A nanobody against a RelE/StbE family toxin

The target was a type II toxin-antitoxin system mRNA interferase toxin of the RelE/StbE family, from an unclassified Rhizobium.

Target sequence, possibly one domain of the protein: MKVVWSTTARHDLVHIRAYIARFHPQAARKVGSHIVEAVDSISRHPELGTRTRLVDVRRLVVPGGPYVIYYRLAATSIEVLEVFDGRRAAPRTIGPEDEV

Starting nanobody, numbered sequentially along the chain: EVQLVESGGGLVEAGGSLRLSCVASGLTSDTAVLAWFRQVPGQEREFVSHIILEDGDTYYADSVKGRFTISRDNAKNAMYLQMNELKPDDTAVYYCAAFTVDFNGRNILGGYDFWGQGTQVTVSS

Predicted complex (target, then binder):
Amino acid sequence: MKVVWSTTARHDLVHIRAYIARFHPQAARKVGSHIVEAVDSISRHPELGTRTRLVDVRRLVVPGGPYVIYYRLAATSIEVLEVFDGRRAAPRTIGPEDEV
Amino acid sequence: EVQLVESGGGLVEAGGSLRLSCVASGLTSDTAVLAWFRQVPGQEREFVSHIILEDGDTYYADSVKGRFTISRDNAKNAMYLQMNELKPDDTAVYYCAAFTVDFNGRNILGGYDFWGQGTQVTVSS
């Protein structure tokens, strides 16, 4: 399926990488690549993520790390809505009532 | 291909100032962050400052905050580090770096790390 990165999700990935790169530049590259690979997996298997209360919105915990991807599943595309460290932050796209 | 060249290093007395330049060539839309790092022989590279190109956000290591200012000149494809109130502890080789994030095409892996060759800064007491 086609992947669309929202403005928010693009900023999120850039800021995640920039944050980690302050301490470990090589690790920041690996984390960035791992997140992009997880999004690529979603594009091939769109129902990988856990459903939320919003019918079209799913959540995927990135394997091996604390990062969480929220995405919208459409007929022919997925939209990456946000990416964040699930231990440090909460989703901005949906409220607590919209989580399953 | 991204290429980064630092200049402006040298010897300066404590309390003095230097301005480092990093001239970049081959920057693409995938280039997301420009940064300064420094390294003392026998130690790991230490973060100094970065600027995020999309929104202009800057961040500074605590040890340099208030004394150093990162800036960019888009017309010259250059990044600068203004270093004021220099201390002997600022003595190091200073590197500019560029980090990329690739959102295009096949959603393949994130960006690459590019590093300059470094410029020596020596602060005498």

All structures and binding effects here were computational predictions, and none was measured.

The first variant combined Y59G in CDR2 with F99L in CDR3. The binder's Tyr59 had rested against target Arg22, and its Phe99 against target Ala21 and Pro25. Predicted affinity was lower than for the starting design, which remained the incumbent. Gly59 made no lasting contact, Leu99 lay against target Arg17, and the binder shifted, losing the salt bridge from its Asp113 to that arginine. Removing either ring could have been responsible.

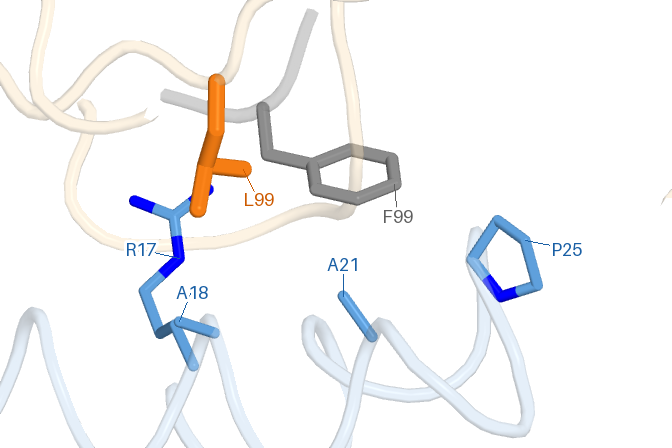
F99L near target Arg17, Ala18, Ala21 and Pro25, with the old side chain gray, the new one orange and target residues blue. Only one of the repeated predictions is pictured each time, with dashes for its possible hydrogen bonds; the description keeps to bonds found in a majority of the models.

F99E alone put a carboxylate in place of the ring that covered target Ala21 and Pro25. The variant was predicted to bind far worse, and no reliable arrangement of the complex emerged. A charge was probably a poor match for those small nonpolar residues.

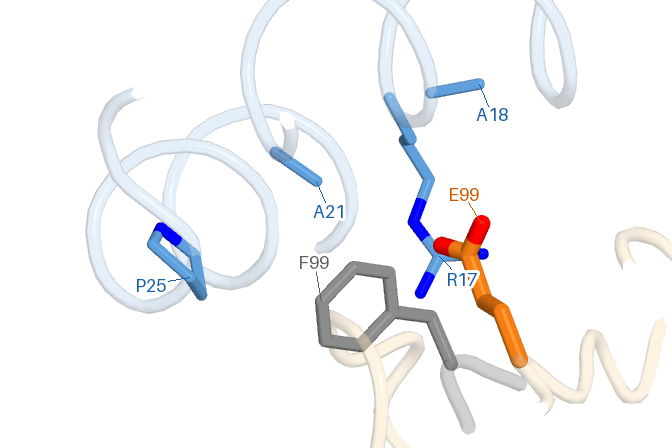
F99E near target Arg17, Ala21 and Pro25.

F99K tried a positive charge at the same site. Predicted binding was greatly reduced. The binder adopted a different pose, in which its Lys99 paired with target Glu82 and touched Tyr70 and Phe84. The original patch seemed to suit neither sign of charge.

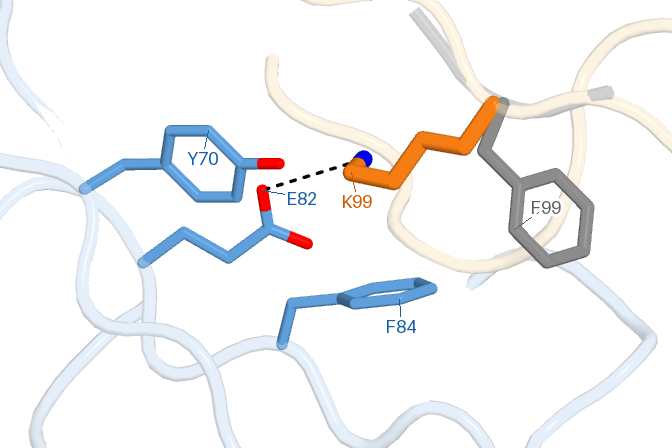
F99K near target Tyr70, Glu82 and Phe84, with the old binder superposed on the new pose.

F99Y added only a hydroxyl to the ring over target Ala21 and Pro25. It scored far below the incumbent. Tyr99 instead leaned on target Arg17 and hydrogen-bonded to it, while the binder lost hydrogen bonds from Thr100 to that arginine and from Glu54 to target His11. The hydroxyl may have drawn the ring out of place in finding a polar partner.

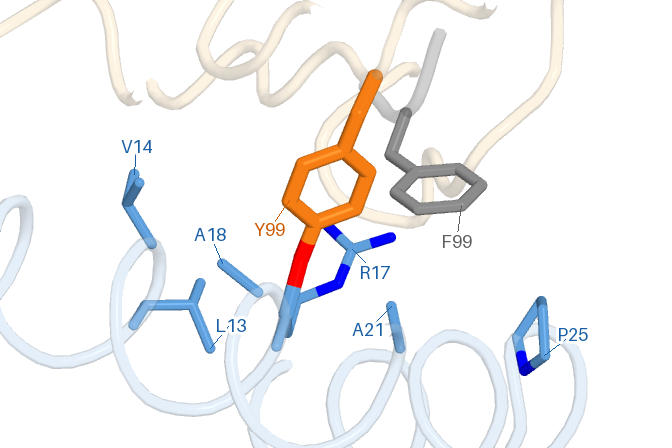
F99Y near target Arg17, Ala21 and Pro25.

I52L and D55S came together in CDR2, where Ile52 had touched target His15 and Ala18, and Asp55 had hydrogen-bonded to His15. Predicted affinity was much lower. Leu52 met target Val14 and His15, Ser55 had no stable partner, and the binder's Phe99 left target Ala21 and Pro25. Altered branching or the lost hydrogen bond might have unsettled the fit.

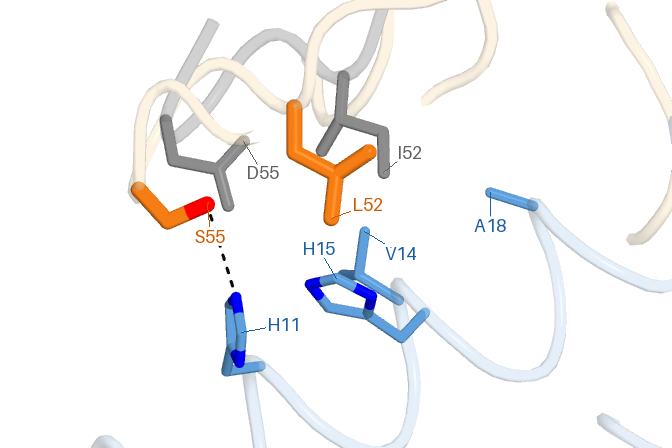
I52L and D55S near target Val14, His15 and Ala18.

The next variant paired I52Q, at that same isoleucine, with Y112E, at a CDR3 tyrosine that lay against target Arg29. It was predicted to bind far worse. No dependable pose was found, so the cause was uncertain, although both mutations replaced largely hydrophobic side chains with polar ones.

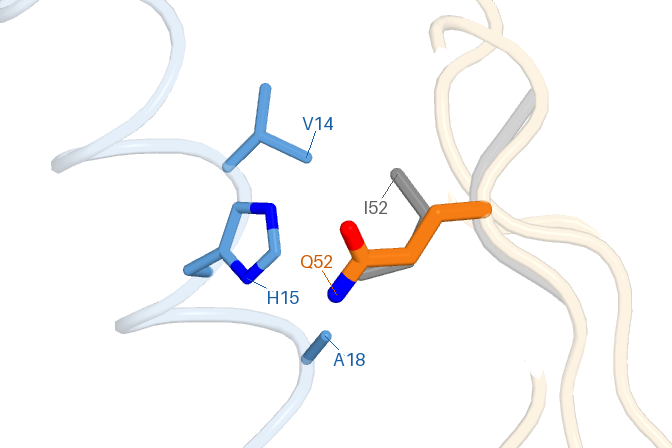
I52Q near target Val14, His15 and Ala18, with the variant superposed on the earlier pose.

Y112P exchanged the tyrosine beside target Arg29 for proline. Predicted binding was probably reduced, and the incumbent stayed. Pro112 made no persistent contact, and the binder's Ile52 lost target Ala18. The missing ring or a more constrained backbone could have accounted for this.

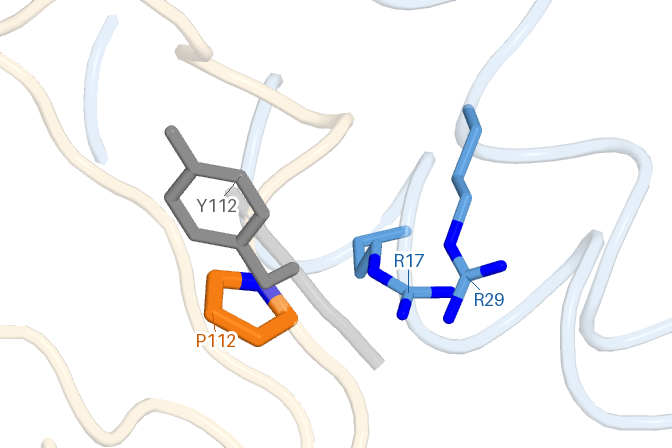
Y112P near target Arg17 and Arg29.

G111F placed a ring on a CDR3 glycine whose backbone had hydrogen-bonded to target Arg17. Predicted affinity was higher, and the variant became the incumbent. Phe111 nestled among target Leu13, Arg17, Arg29, Gly32, Ser33 and Val36, apparently filling a hollow that glycine had left empty. Nearby, the binder's Arg106 gained contact with target Val4 and a backbone-to-backbone hydrogen bond with Trp5, tying the loop to a target strand.

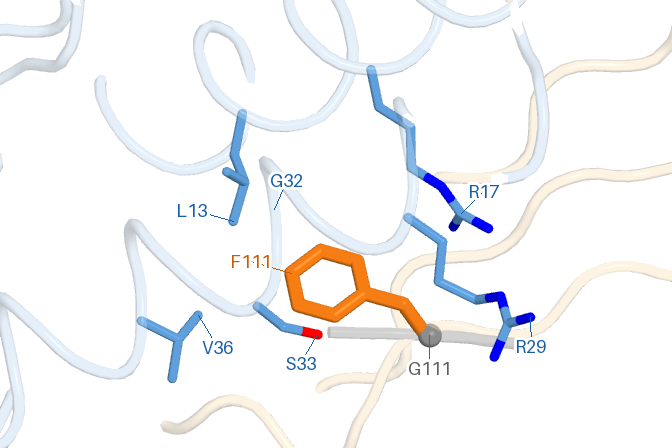
G111F among target Leu13, Arg17, Arg29, Gly32, Ser33 and Val36.

On this background, D113E lengthened the CDR3 aspartate that formed salt bridges with target Arg17 and Arg29. The mutation was expected to reduce affinity sharply. Glu113 held neither arginine, and the binder's Arg106 let go of the target strand. Since the charge was conserved, the position of the carboxylate seemed to matter.

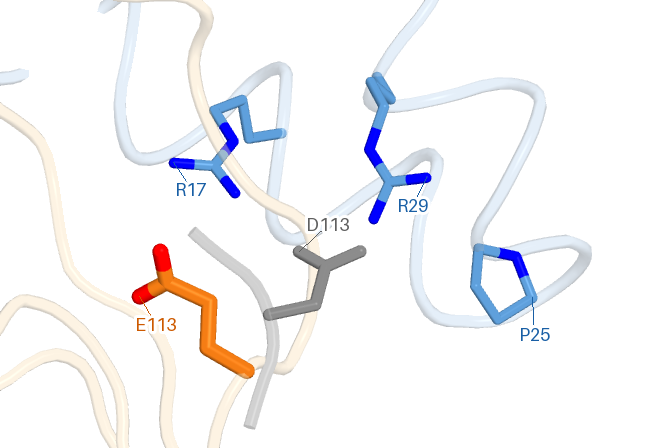
D113E near target Arg17, Pro25 and Arg29.

G105R altered a CDR3 glycine whose backbone hydrogen-bonded to target Arg10. Predicted binding was essentially unchanged, and the mutation was not kept. Arg105 found no regular partner, suggesting that the original bond contributed little.

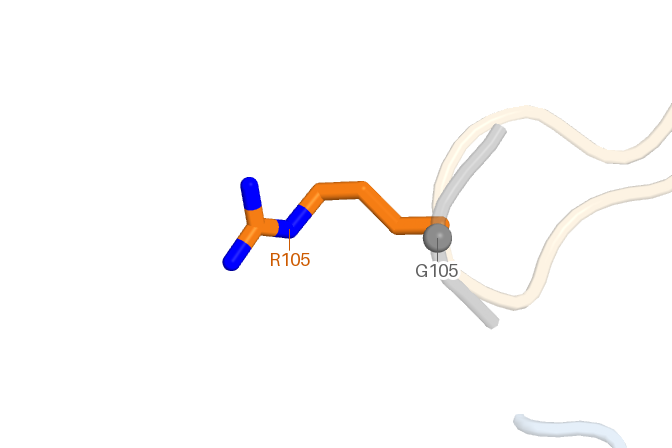
G105R, with no target residue close enough to draw.

D55Q and F103G changed the CDR2 aspartate bonded to target His15 and a CDR3 ring that lay against target Trp5 and Arg10. The pair scored far below the incumbent. Gln55 kept the hydrogen bond, whereas Gly103 only grazed target Arg10, and the binder's Phe99 lost target Pro25. The missing ring was the likelier cause, though neither mutation was tested alone.

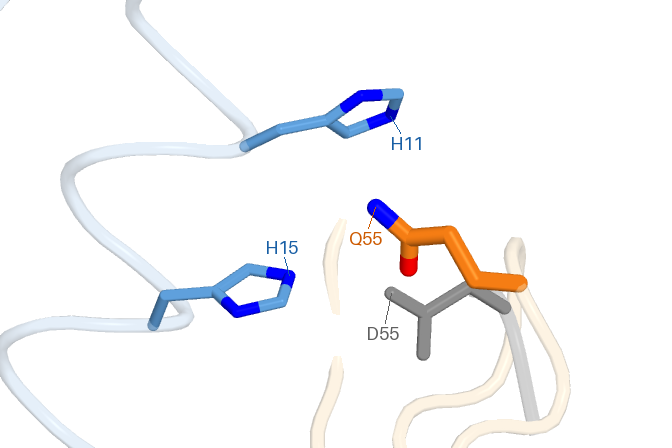
D55Q near target His11 and His15.

D113P removed the carboxylate that bridged target Arg17 and Arg29. Predicted affinity was lower. Pro113 had no lasting contact, and the binder shifted, drawing its Phe37 and Phe99 off target Pro25. As with glutamate, the lost salt bridges were a plausible cause, but the contacts did not explain why proline cost less.

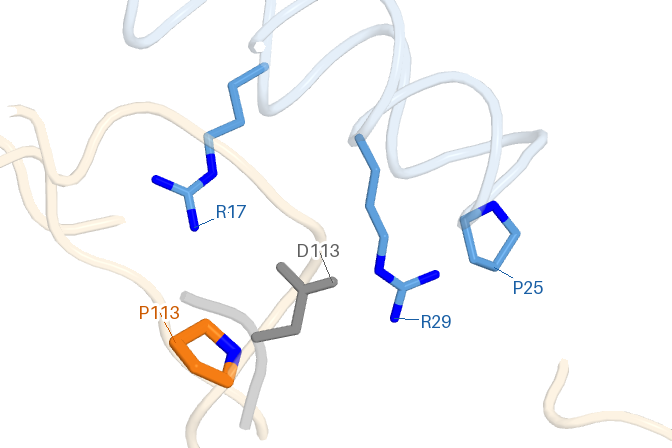
D113P near target Arg17, Pro25 and Arg29.

D57I in CDR2 accompanied F99S. Asp57 had touched target His15, and Phe99 in this incumbent spanned target Arg17, Ala21 and Pro25. The variant was predicted to bind much worse. Ile57 still met the histidine, but Ser99 engaged nothing consistently and the pose moved. Serine was probably too small and polar for the patch, although its effect was not isolated.

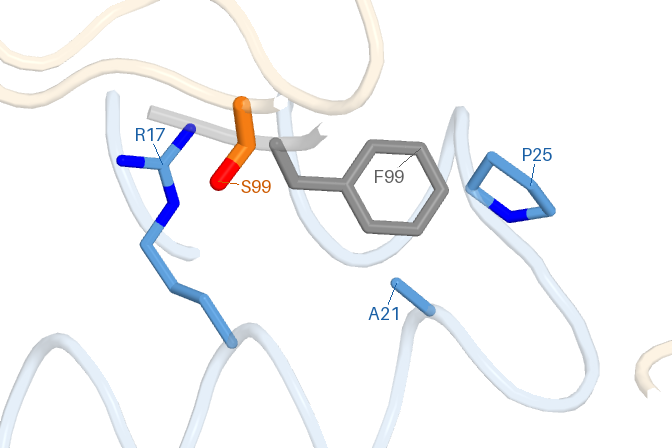
F99S near target Arg17, Ala21 and Pro25.

R106F replaced the CDR3 arginine that touched target Val4 and bonded to the backbone of Trp5. It scored about level with the incumbent and was set aside. Phe106 preserved both interactions, which suggested that neither needed arginine's charge.

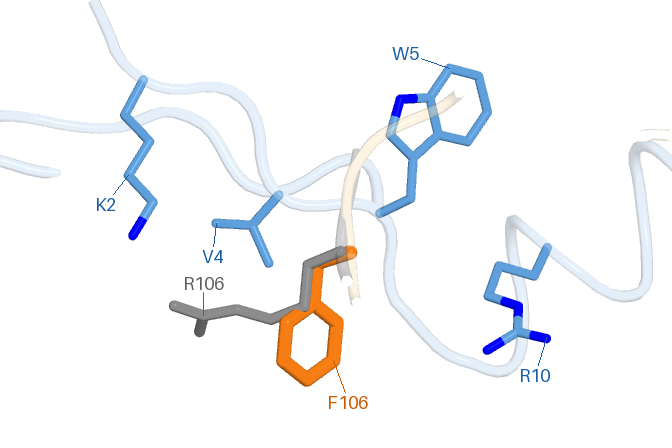
R106F near target Lys2, Val4, Trp5 and Arg10.

D57N neutralized the CDR2 aspartate beside target His15. Predicted affinity was about the same, and the incumbent was retained. Asn57 only brushed the histidine, so this contact appeared to be peripheral.

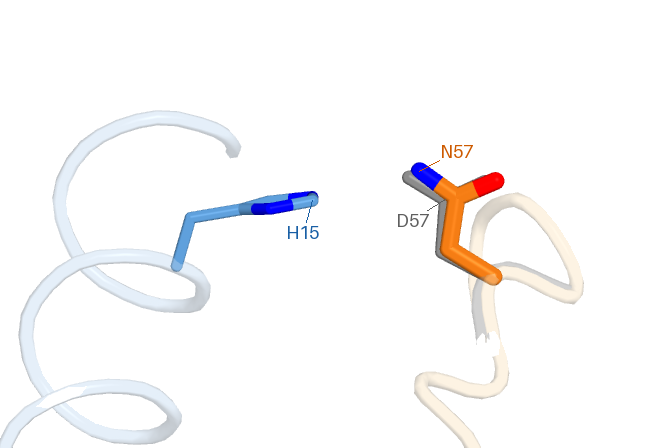
D57N near target His15.

F99I substituted a branched aliphatic side chain for the ring across target Arg17, Ala21 and Pro25. It was expected to reduce affinity. Ile99 reached only the arginine, much as leucine had. Hydrophobicity alone seemed insufficient without the reach and flat face of phenylalanine.

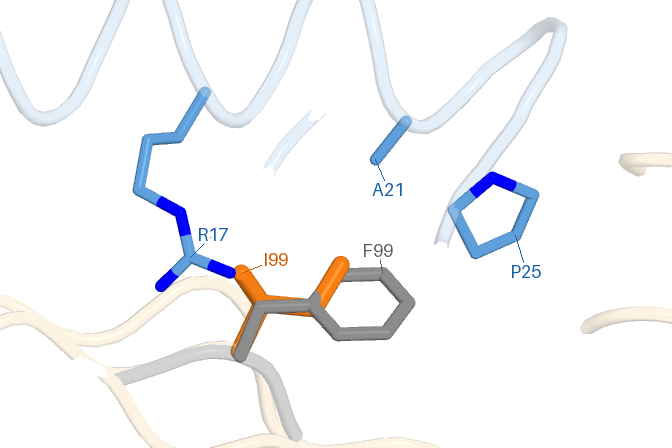
F99I near target Arg17, Ala21 and Pro25.

V33I, at a CDR1 valine touching target Ala18, was combined with F99D at the same ring. Predicted binding was greatly reduced. Ile33 added contact with target Val14 and Asp99 formed a salt bridge with target Arg17, but the pose shifted and the binder's Thr100 lost its bond to that arginine. The new ion pair probably could not replace the nonpolar contact, though V33I may have contributed.

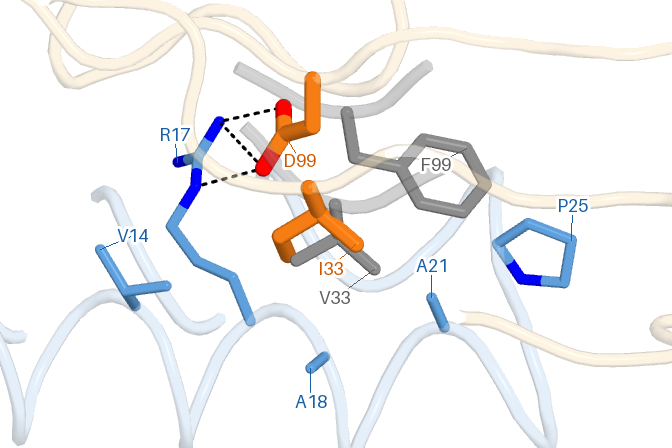
V33I and F99D near target Val14, Arg17, Ala18, Ala21 and Pro25.

R106E and F111L were introduced together in CDR3. Arg106 had lain along target Val4 and Trp5, and Phe111 had occupied the hollow between target Leu13, Arg17 and residues 29 to 36. The variant scored above the incumbent and replaced it. Glu106 kept the strand contacts, adding a salt bridge to target Lys2 and a backbone hydrogen bond to Arg10. The binder's Asn107 now touched target Val3 and hydrogen-bonded to Trp5, while Leu111 contacted only target Arg17 and Gly32. Charge complementarity may have secured the strand, or the smaller leucine may have let the loop settle; the two effects could not be separated.

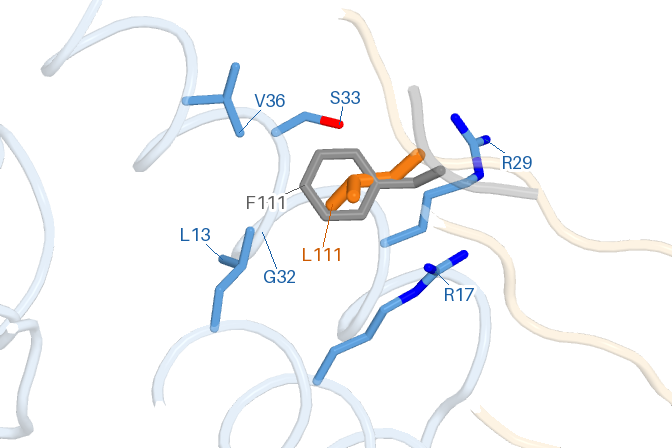
F111L among target Leu13, Arg17, Arg29, Gly32, Ser33 and Val36.

F99E was then combined with the reversion E106R, replacing the ring over target Ala21 and Pro25 and the glutamate paired with target Lys2. Predicted affinity was far lower. Glu99 formed a salt bridge with target Arg17, but the binder's Arg106 and Asn107 came away from the strand. Because F99E alone had already been very costly, the reversion's share was unclear.

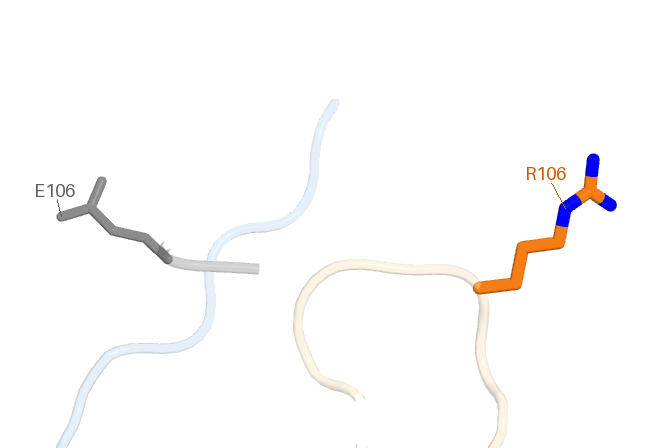
E106R with the old binder superposed on the new pose and no target residue close enough to draw.

The best design overall carried R106E and G111L relative to the start. It was predicted to bind far better than the starting nanobody, with a confidently modelled interface.

Final sequence: EVQLVESGGGLVEAGGSLRLSCVASGLTSDTAVLAWFRQVPGQEREFVSHIILEDGDTYYADSVKGRFTISRDNAKNAMYLQMNELKPDDTAVYYCAAFTVDFNGENILGLYDFWGQGTQVTVSS

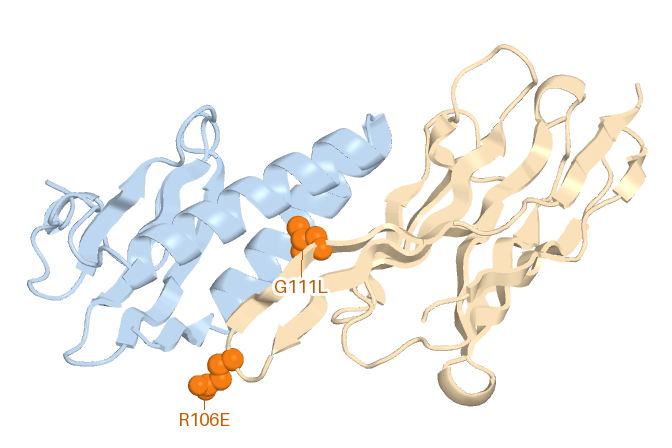
The final complex, with the target pale blue, the binder pale orange and side chains that differ from the start as orange spheres.

Against this target, the predictions favored phenylalanine at binder position 99 to cover target Ala21 and Pro25, and aspartate at 113 to pair with target Arg17 and Arg29. They favored a hydrophobic side chain over glycine at 111, next to target Arg17 and Gly32. They also favored a CDR3 lying along target residues 2 to 5, best achieved with Glu106 facing target Lys2 in combination with Leu111. Binder Ile52, Asp55, Tyr59 and Phe103 seemed worth keeping, although each was changed only alongside another residue, while positions 57 and 105 tolerated single substitutions. The changes to avoid were charged, polar or smaller side chains at 99, glutamate or proline at 113, and probably proline at 112.